Side-chain swaps in a nanobody against a Bacteroidales GIY-YIG nuclease family protein

The site on this GIY-YIG nuclease family protein from Bacteroidales poses a mixed chemical problem. A strand offers backbone hydrogen bonds, nearby helices expose hydrophobic side chains, and charged residues lie among them. A binder has to cover the greasy surfaces while finding partners for the polar groups it buries. All structures and binding effects here, however plausible, are computed and none is measured.

Target sequence: MKKNCWVYILRNESGEITIGFSVDMDEKFTEISMRKEKLYYLRPFEEPFDGLAHKHLLDSLSKDTINLLVRRNREQTEIYKEVFRKMQ

Starting nanobody: QVQLVESGGGLVQAGGSLRLSCAASGYTLSSLNKGWFRQAPGKEREGVAAMLVKDKKILYADSVKGRFTISRDKGKNTVYLQMDSLKPEDTATYYCAAFPDDSSRGGSIQWGQGTQVTVSS

Folding the sequences together gives this model.
Amino acid sequence: MKKNCWVYILRNESGEITIGFSVDMDEKFTEISMRKEKLYYLRPFEEPFDGLAHKHLLDSLSKDTINLLVRRNREQTEIYKEVFRKMQ
Amino acid sequence: QVQLVESGGGLVQAGGSLRLSCAASGYTLSSLNKGWFRQAPGKEREGVAAMLVKDKKILYADSVKGRFTISRDKGKNTVYLQMDSLKPEDTATYYCAAFPDDSSRGGSIQWGQGTQVTVSS
Repeated sequence: MKKNCWVYILRNESGEITIGFSVDMDEKFTEISMRKEKLYYLRPFEEPFDGLAHKHLLDSLSKDTINLLVRRNREQTEIYKEVFRKMQ
Repeated sequence: QVQLVESGGGLVQAGGSLRLSCAASGYTLSSLNKGWFRQAPGKEREGVAAMLVKDKKILYADSVKGRFTISRDKGKNTVYLQMDSLKPEDTATYYCAAFPDDSSRGGSIQWGQGTQVTVSS
């Protein structure tokens, strides 16, 4: 399996942003869905430490820069969300 | 507050072994992911090994698989890195880190001060 780590961004009803990573995104996706937070960004990585590094980079960025990256990745994020929904 | 203190670094010949320790003070180590990272002069800090607590999974960089082992004491706030079959390429400052799976934007990894490992040929 070539997608061994995922970096994600969540947004709650108040607009607060959470940035995370997971090595078991099927399980994480179920957890997120139960909390009704909006999944705003999904990006896969083959190497888990590359995903962790990416998560930590995002932690350091301004909100405006994060919003730009989210928009640039939106189509891919929606494709991955549909994949995970079908696996539920 | 959580503070991380590394120990066990030093000078060792190629093929030798070292065991690094990371002691945590405070209340959070058992619930946080723990890991070891390293940085050689002129290079970016890279992940070496990590324990992912909720996933119950251990990660290793490909360059250290089969040679390094991460572990921790049961019921204690100490994480170890056993380094065997050391190579000159392993020369770096080694940092202990504690970090959650996710956090608010602007969240931080908690880093130790680092311990030097130098492997001579």

Numbering runs sequentially along each chain and follows no antibody scheme. At the start, the binder's CDR3 pairs its backbone with target Ile17, Ile19 and Phe21, while CDR2 rests against target Phe21, Val23, Pro48 and Phe49. Each variant makes one swap in the incumbent, the best design so far, and is compared with it.

Variant 1. The predicted affinity of the G107S variant comes out far ahead of the starting design's. Binder position 107, in CDR3, only grazes target Asp59 as either glycine or serine, so the contacts do not explain the gain. Serine allows fewer backbone conformations and may help preorganize the loop. G107S is carried forward.

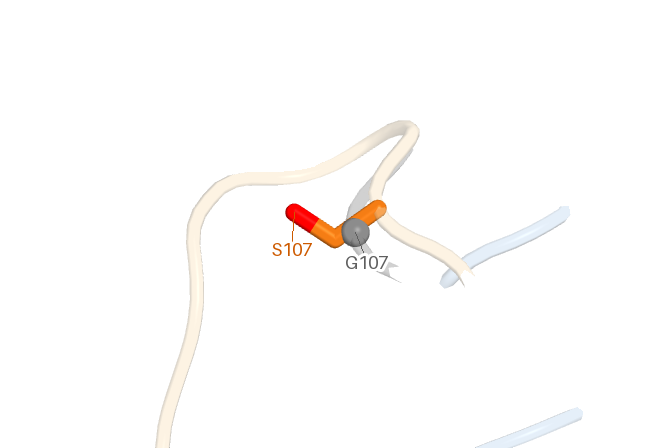
G107S, with no target residue near enough to draw; in the close-ups the old side chain is gray, the new one orange and target residues blue. Throughout, dashed lines are the polar contacts of just the one model drawn; some don't hold up in repeat predictions, and the text doesn't count them.

Variant 2. With D101Y, the binder is predicted to grip the target far worse. In the incumbent, CDR3 Asp101 makes a backbone-to-backbone hydrogen bond with target Phe21. The tyrosine variant cannot be placed with confidence, so its contacts are unknown. A large ring may fit poorly here, or the acid may be missed near target Lys28 and Arg35. Asp101 stays.

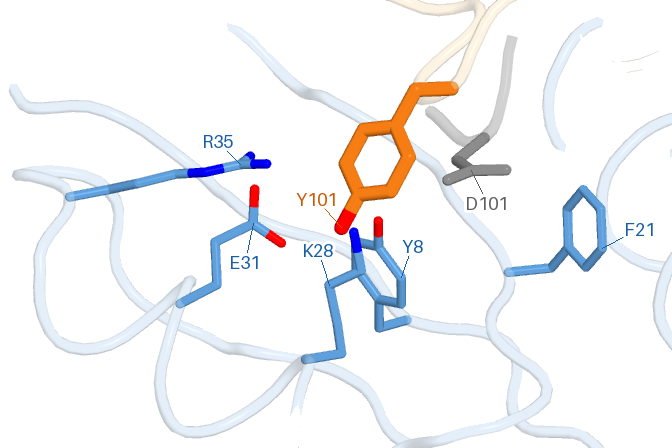
D101Y laid onto the earlier design's pose, with target Tyr8, Phe21, Lys28, Glu31 and Arg35.

Variant 3. After F99W, the modelled binder holds the target far more loosely than the incumbent does. CDR3 Phe99 lies against target Phe21 and Leu52, bridging strand and helix. With tryptophan, no reliable binding arrangement emerges. The larger indole plausibly suits this hydrophobic space less well than a phenyl ring, and the swap is dropped.

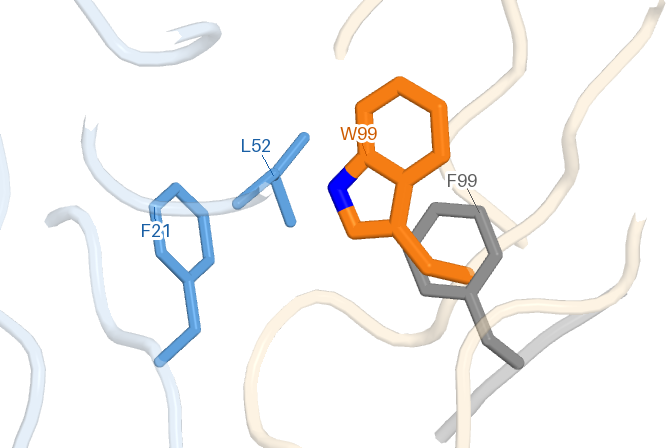
F99W beside target Phe21 and Leu52.

Variant 4. Following G106T, the binder is expected to bind far less tightly. CDR3 Gly106 hydrogen-bonds to target Asp59, backbone to backbone. Threonine keeps no consistent contact with the target, and neighboring binder Arg105 comes away from target Lys63. A branched side chain probably obstructs the close approach or backbone shape that glycine permits. Gly106 stays.

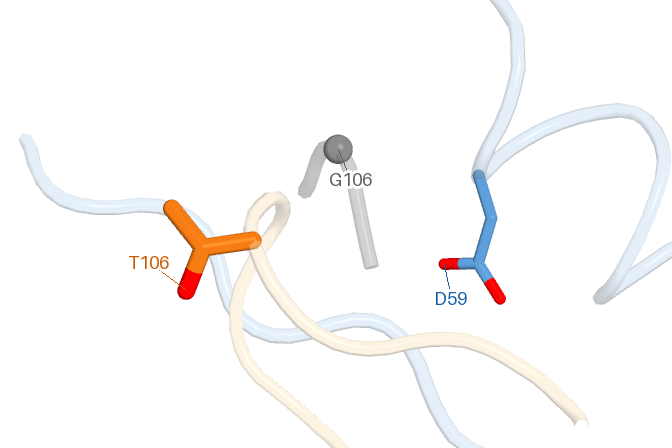
G106T beside target Asp59.

Variant 5. Once L52Y is introduced, the nanobody becomes a much weaker binder in the prediction. Its CDR2 Leu52 sits against target Phe21 and Val23, whereas tyrosine meets target Pro48 and hydrogen-bonds to the Phe49 backbone in a shifted pose. New contacts form, including a salt bridge from binder Asp102 to target Lys28. However, binder Lys54 loses its salt bridge to target Glu31, and binder Asp55 leaves target Val23. The ring seems too large for leucine's place, and the new contacts evidently do not compensate. The incumbent stands.

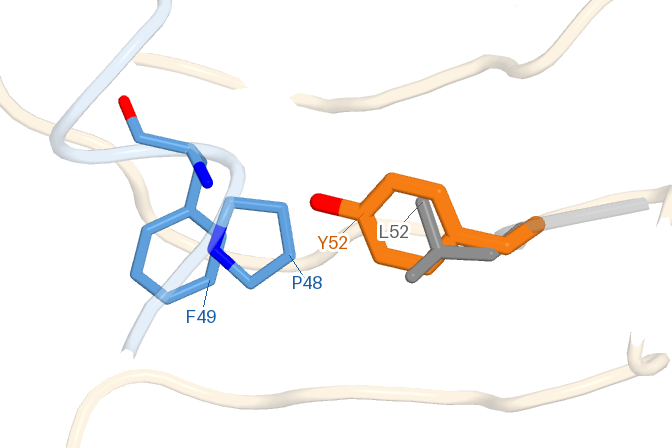
L52Y with the old binder laid onto the new pose, showing target Pro48 and Phe49.

Variant 6. With R105H, the design likely ranks alongside the incumbent in predicted binding. At this CDR3 position, both residues hydrogen-bond to the backbones of target Ile17 and Leu61 and lie against target Ile17, Ile19, Lys63 and Ile66. Histidine also touches target Asp59, and binder Asp101 gains a salt bridge to target Lys28. The tie suggests that packing and hydrogen bonding matter more here than a full positive charge. Arg105 is retained.

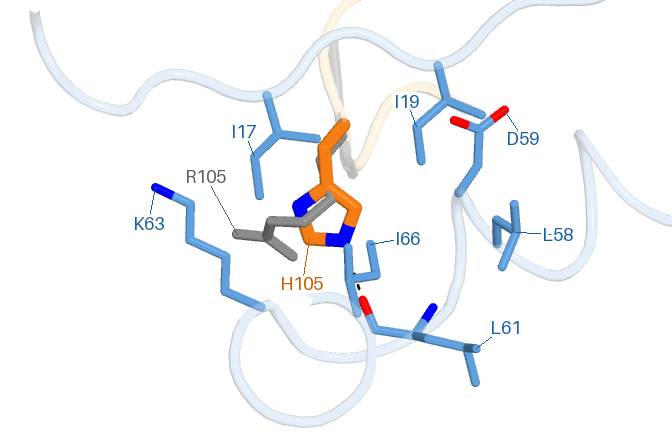
R105H among target Ile17, Ile19, Leu58, Asp59, Leu61, Lys63 and Ile66.

Variant 7. The computed affinity of the D102E variant comes out ahead of the incumbent's. Both acids at this CDR3 position hydrogen-bond to target Tyr8, rest against Tyr8 and Thr18, and form a salt bridge with Arg35. The extra methylene may let the carboxylate reach those partners with less strain. Elsewhere, binder Asp55 gains a hydrogen bond to the target Val23 backbone and binder Lys57 settles against Val23. Binder Phe37 loses contact with target Leu52, as does binder Arg105 with target Ile19. D102E joins G107S in the incumbent.

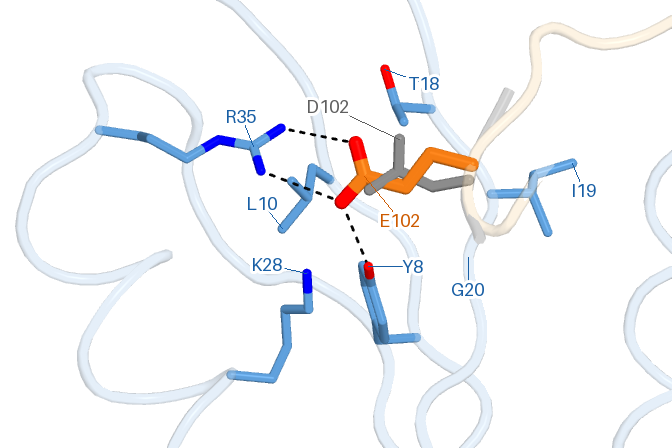
D102E among target Tyr8, Leu10, Thr18, Ile19, Gly20, Lys28 and Arg35.

Variant 8. With E102Y, the modelled binder grips the target far worse. Tyrosine keeps the contact with target Thr18 but gives up glutamate's interactions with Tyr8 and its salt bridge to Arg35. Binder Phe37 returns to target Leu52. A neutral hydroxyl on a rigid ring appears to be a poor substitute for the carboxylate, and Glu102 stays.

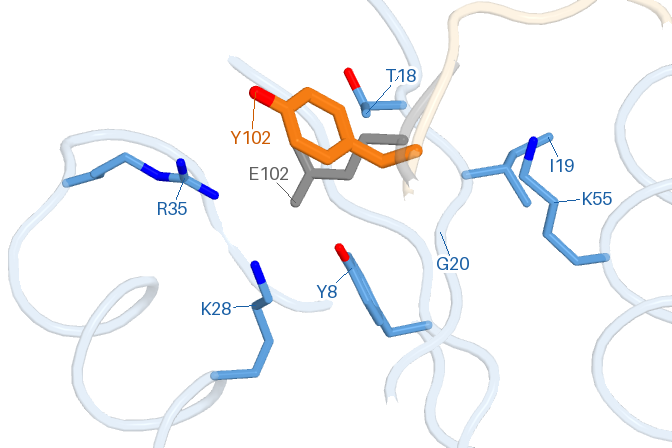
E102Y among target Tyr8, Thr18, Ile19, Gly20, Lys28, Arg35 and Lys55.

Variant 9. After S104G, the binder is predicted to hold the target far more loosely. CDR3 Ser104 only brushes target Ile17 and Asp59, and the glycine variant yields no trustworthy pose. Such light contacts do not account for so large a loss. Glycine may loosen the loop between binder Ser103 and Arg105, both of which hydrogen-bond to the target. Ser104 stays.

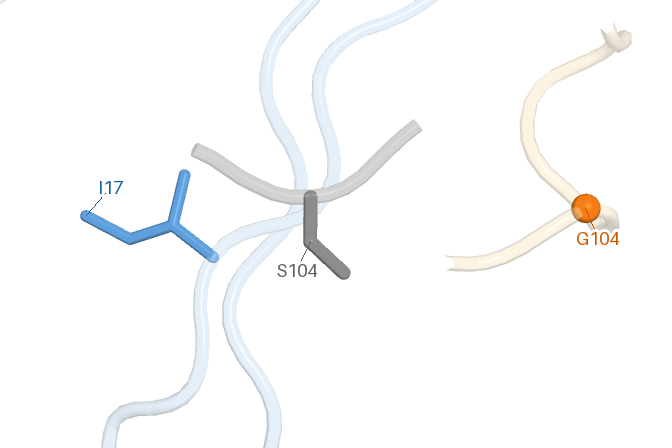
S104G laid onto the earlier design's pose, with target Ile17.

Variant 10. Following F99W, now made in the incumbent that carries Glu102, the binder is expected to bind less tightly. This time there is a pose to inspect. Tryptophan keeps target Leu52 but exchanges target Phe21 for His56, touching the helix and no longer bridging to the strand. Together with variant 3, this suggests that phenylalanine is the better fit, and it stays.

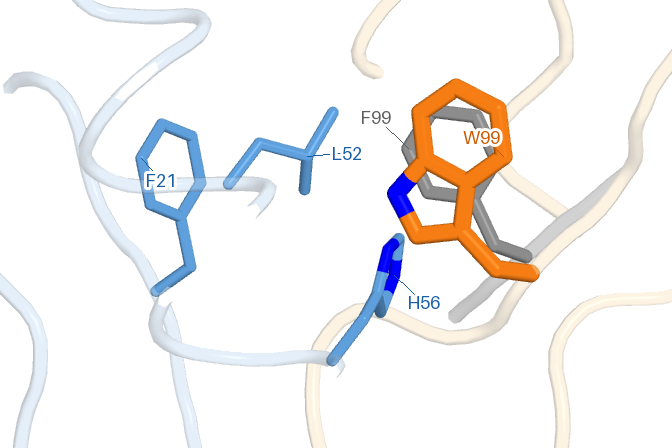
F99W beside target Phe21, Leu52 and His56.

Variant 11. Once E102L is introduced, the computed design becomes a much weaker binder. Leucine lies against target Tyr8, Leu10, Thr18 and Ile19, and binder Arg105 gains contact with target Ile17. Gone are the hydrogen bond to Tyr8 and the salt bridge to Arg35. Broader hydrophobic contact apparently cannot repay the loss of these polar partners, so the swap is dropped.

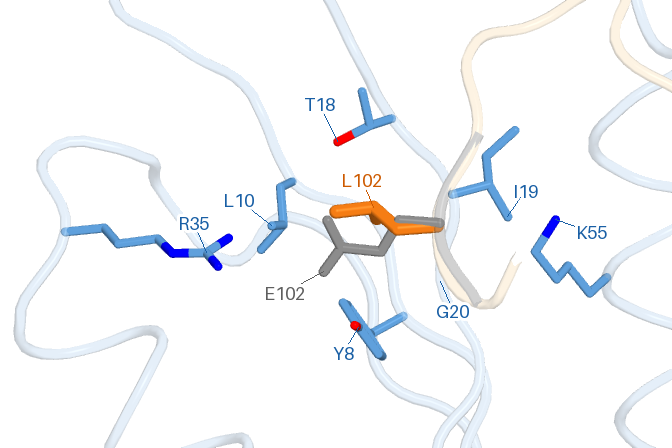
E102L among target Tyr8, Leu10, Thr18, Ile19, Gly20, Arg35 and Lys55.

Variant 12. With E102F, the binder likely ranks far below the incumbent in predicted affinity. The ring merely skims target Tyr8, Thr18, Ile19, Gly20 and Lys55 and makes neither of glutamate's polar bonds. Binder Phe37 regains target Leu52, while binder Asp55 loses its hydrogen bond to target Val23. All three uncharged replacements fare poorly, which points to the carboxylate as the useful feature. Glu102 stays.

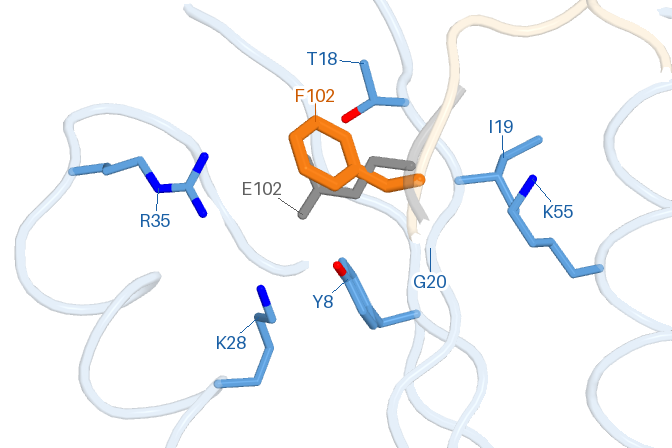
E102F among target Tyr8, Thr18, Ile19, Gly20, Lys28, Arg35 and Lys55.

Variant 13. The predicted affinity of the S103G variant comes out behind the incumbent's. CDR3 Ser103 pairs its backbone with target Ile19 and also hydrogen-bonds to target Lys55 and Asp59. Glycine preserves only the backbone pairing, although binder Phe37 and Arg105 pick up contacts with target Leu52 and Ile17, respectively. Losing the hydroxyl, which can both donate and accept hydrogen bonds, is a likely cost. Ser103 stays.

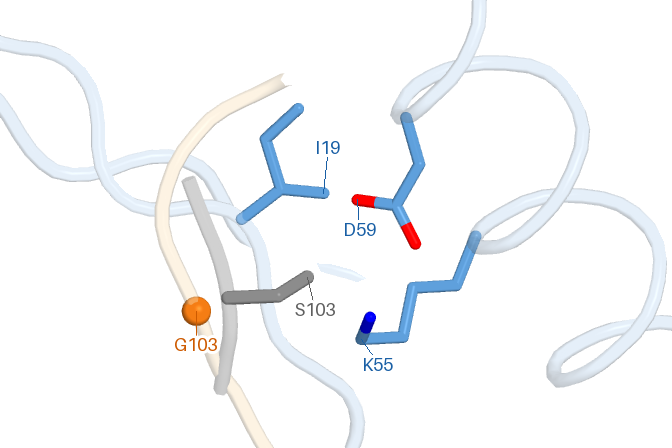
S103G beside target Ile19, Lys55 and Asp59.

Variant 14. With P100Y, the binder is computed to grip the target worse. CDR3 Pro100 lightly touches target Phe21 and Lys55, and tyrosine is just as peripheral, near Lys55 and His56. Binder Glu102 and Arg105 gain contacts with target Gly20 and Ile17, respectively, so lost packing is no clear explanation. Proline's constrained backbone may help shape the loop, and it is retained.

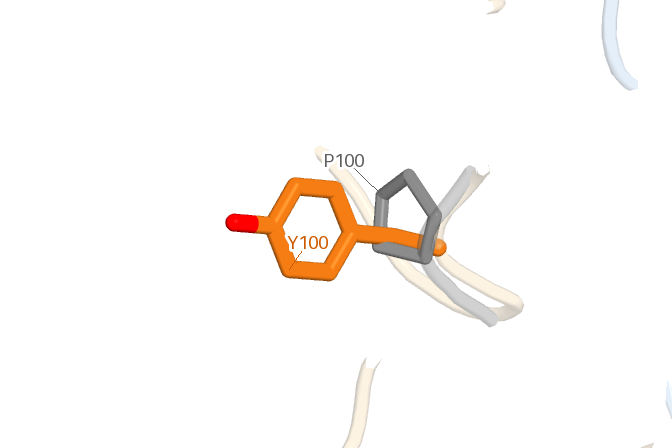
P100Y, with no target residue near enough to draw.

Variant 15. After S103N, the modelled binder holds the target more loosely than the incumbent does. Asparagine keeps serine's hydrogen bonds to target Ile19, Lys55 and Asp59. Yet binder Asp55 loses its hydrogen bond to target Val23, binder Lys57 leaves Val23, and binder Arg105 gives up target Ser62 while gaining Ile19. The larger amide may satisfy the same partners only by nudging the rest of the interface. The swap is dropped.

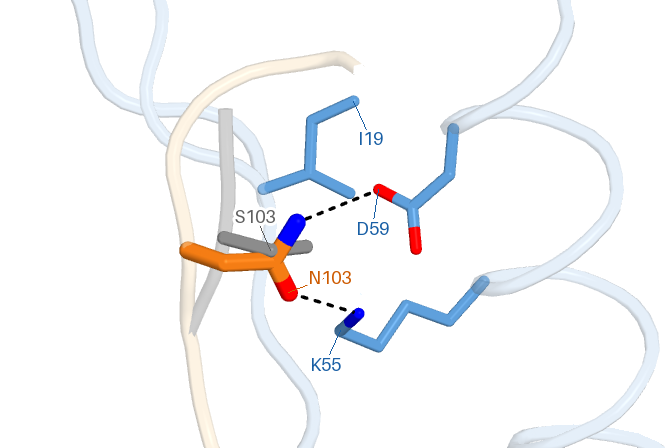
S103N beside target Ile19, Lys55 and Asp59.

Variant 16. Following S103K, the binder is expected to bind far less tightly. The backbone pairing with target Ile19 survives, but the hydrogen bonds to target Lys55 and Asp59 do not. Binder Asp55 and Lys57 lose the same Val23 interactions as with asparagine, and binder Arg105 leaves target Lys63. Lysine is probably too long for this space, and it brings a positive charge near target Lys55. Ser103 stays.

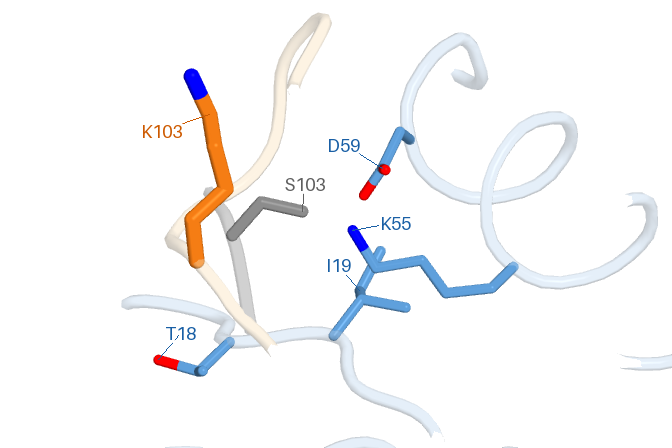
S103K beside target Thr18, Ile19, Lys55 and Asp59.

The best design overall is variant 7, which carries G107S+D102E. It is predicted to bind far better than the starting nanobody, and its interface is modelled with confidence.

Final sequence: QVQLVESGGGLVQAGGSLRLSCAASGYTLSSLNKGWFRQAPGKEREGVAAMLVKDKKILYADSVKGRFTISRDKGKNTVYLQMDSLKPEDTATYYCAAFPDESSRGSSIQWGQGTQVTVSS

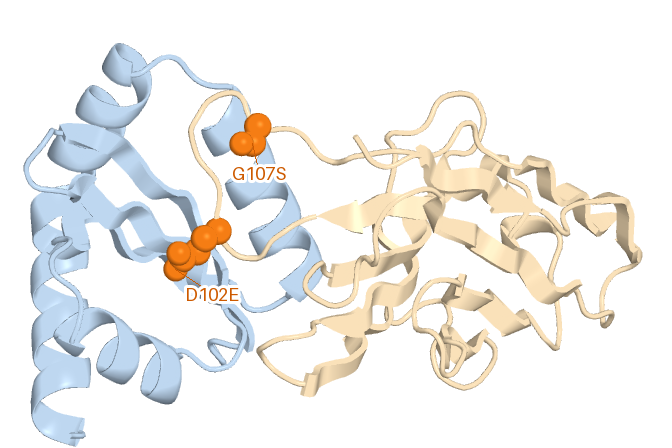
The whole final complex, with the target pale blue, the binder pale orange and the side chains that differ from the start as orange spheres.

For this target, the predictions favor a CDR3 that pairs its backbone with target Phe21, Ile19 and Asp59 through binder Asp101, Ser103 and Gly106. Binder position 102 is best served by an acid, preferably glutamate, facing target Tyr8 and Arg35. Position 103 suits a small hydroxyl that reaches target Lys55 and Asp59, and position 105 accepts arginine or histidine against target Lys63 and Ile66. Binder Pro100, Ser104 and Ser107 are favored despite little direct contact, perhaps because they shape the loop.

On the hydrophobic side, the predictions favor binder Phe99 between target Phe21 and Leu52, and binder Leu52 against target Phe21 and Val23. Binder Ala50, Leu59 and Ile109 add packing around target Pro48, Phe49 and His56, though none of the three was varied. The changes to avoid are larger aromatics at binder positions 52 and 99 to 101, hydrophobic or aromatic residues at 102, longer side chains at 103, threonine at 106, and glycine at 103, 104 or 107.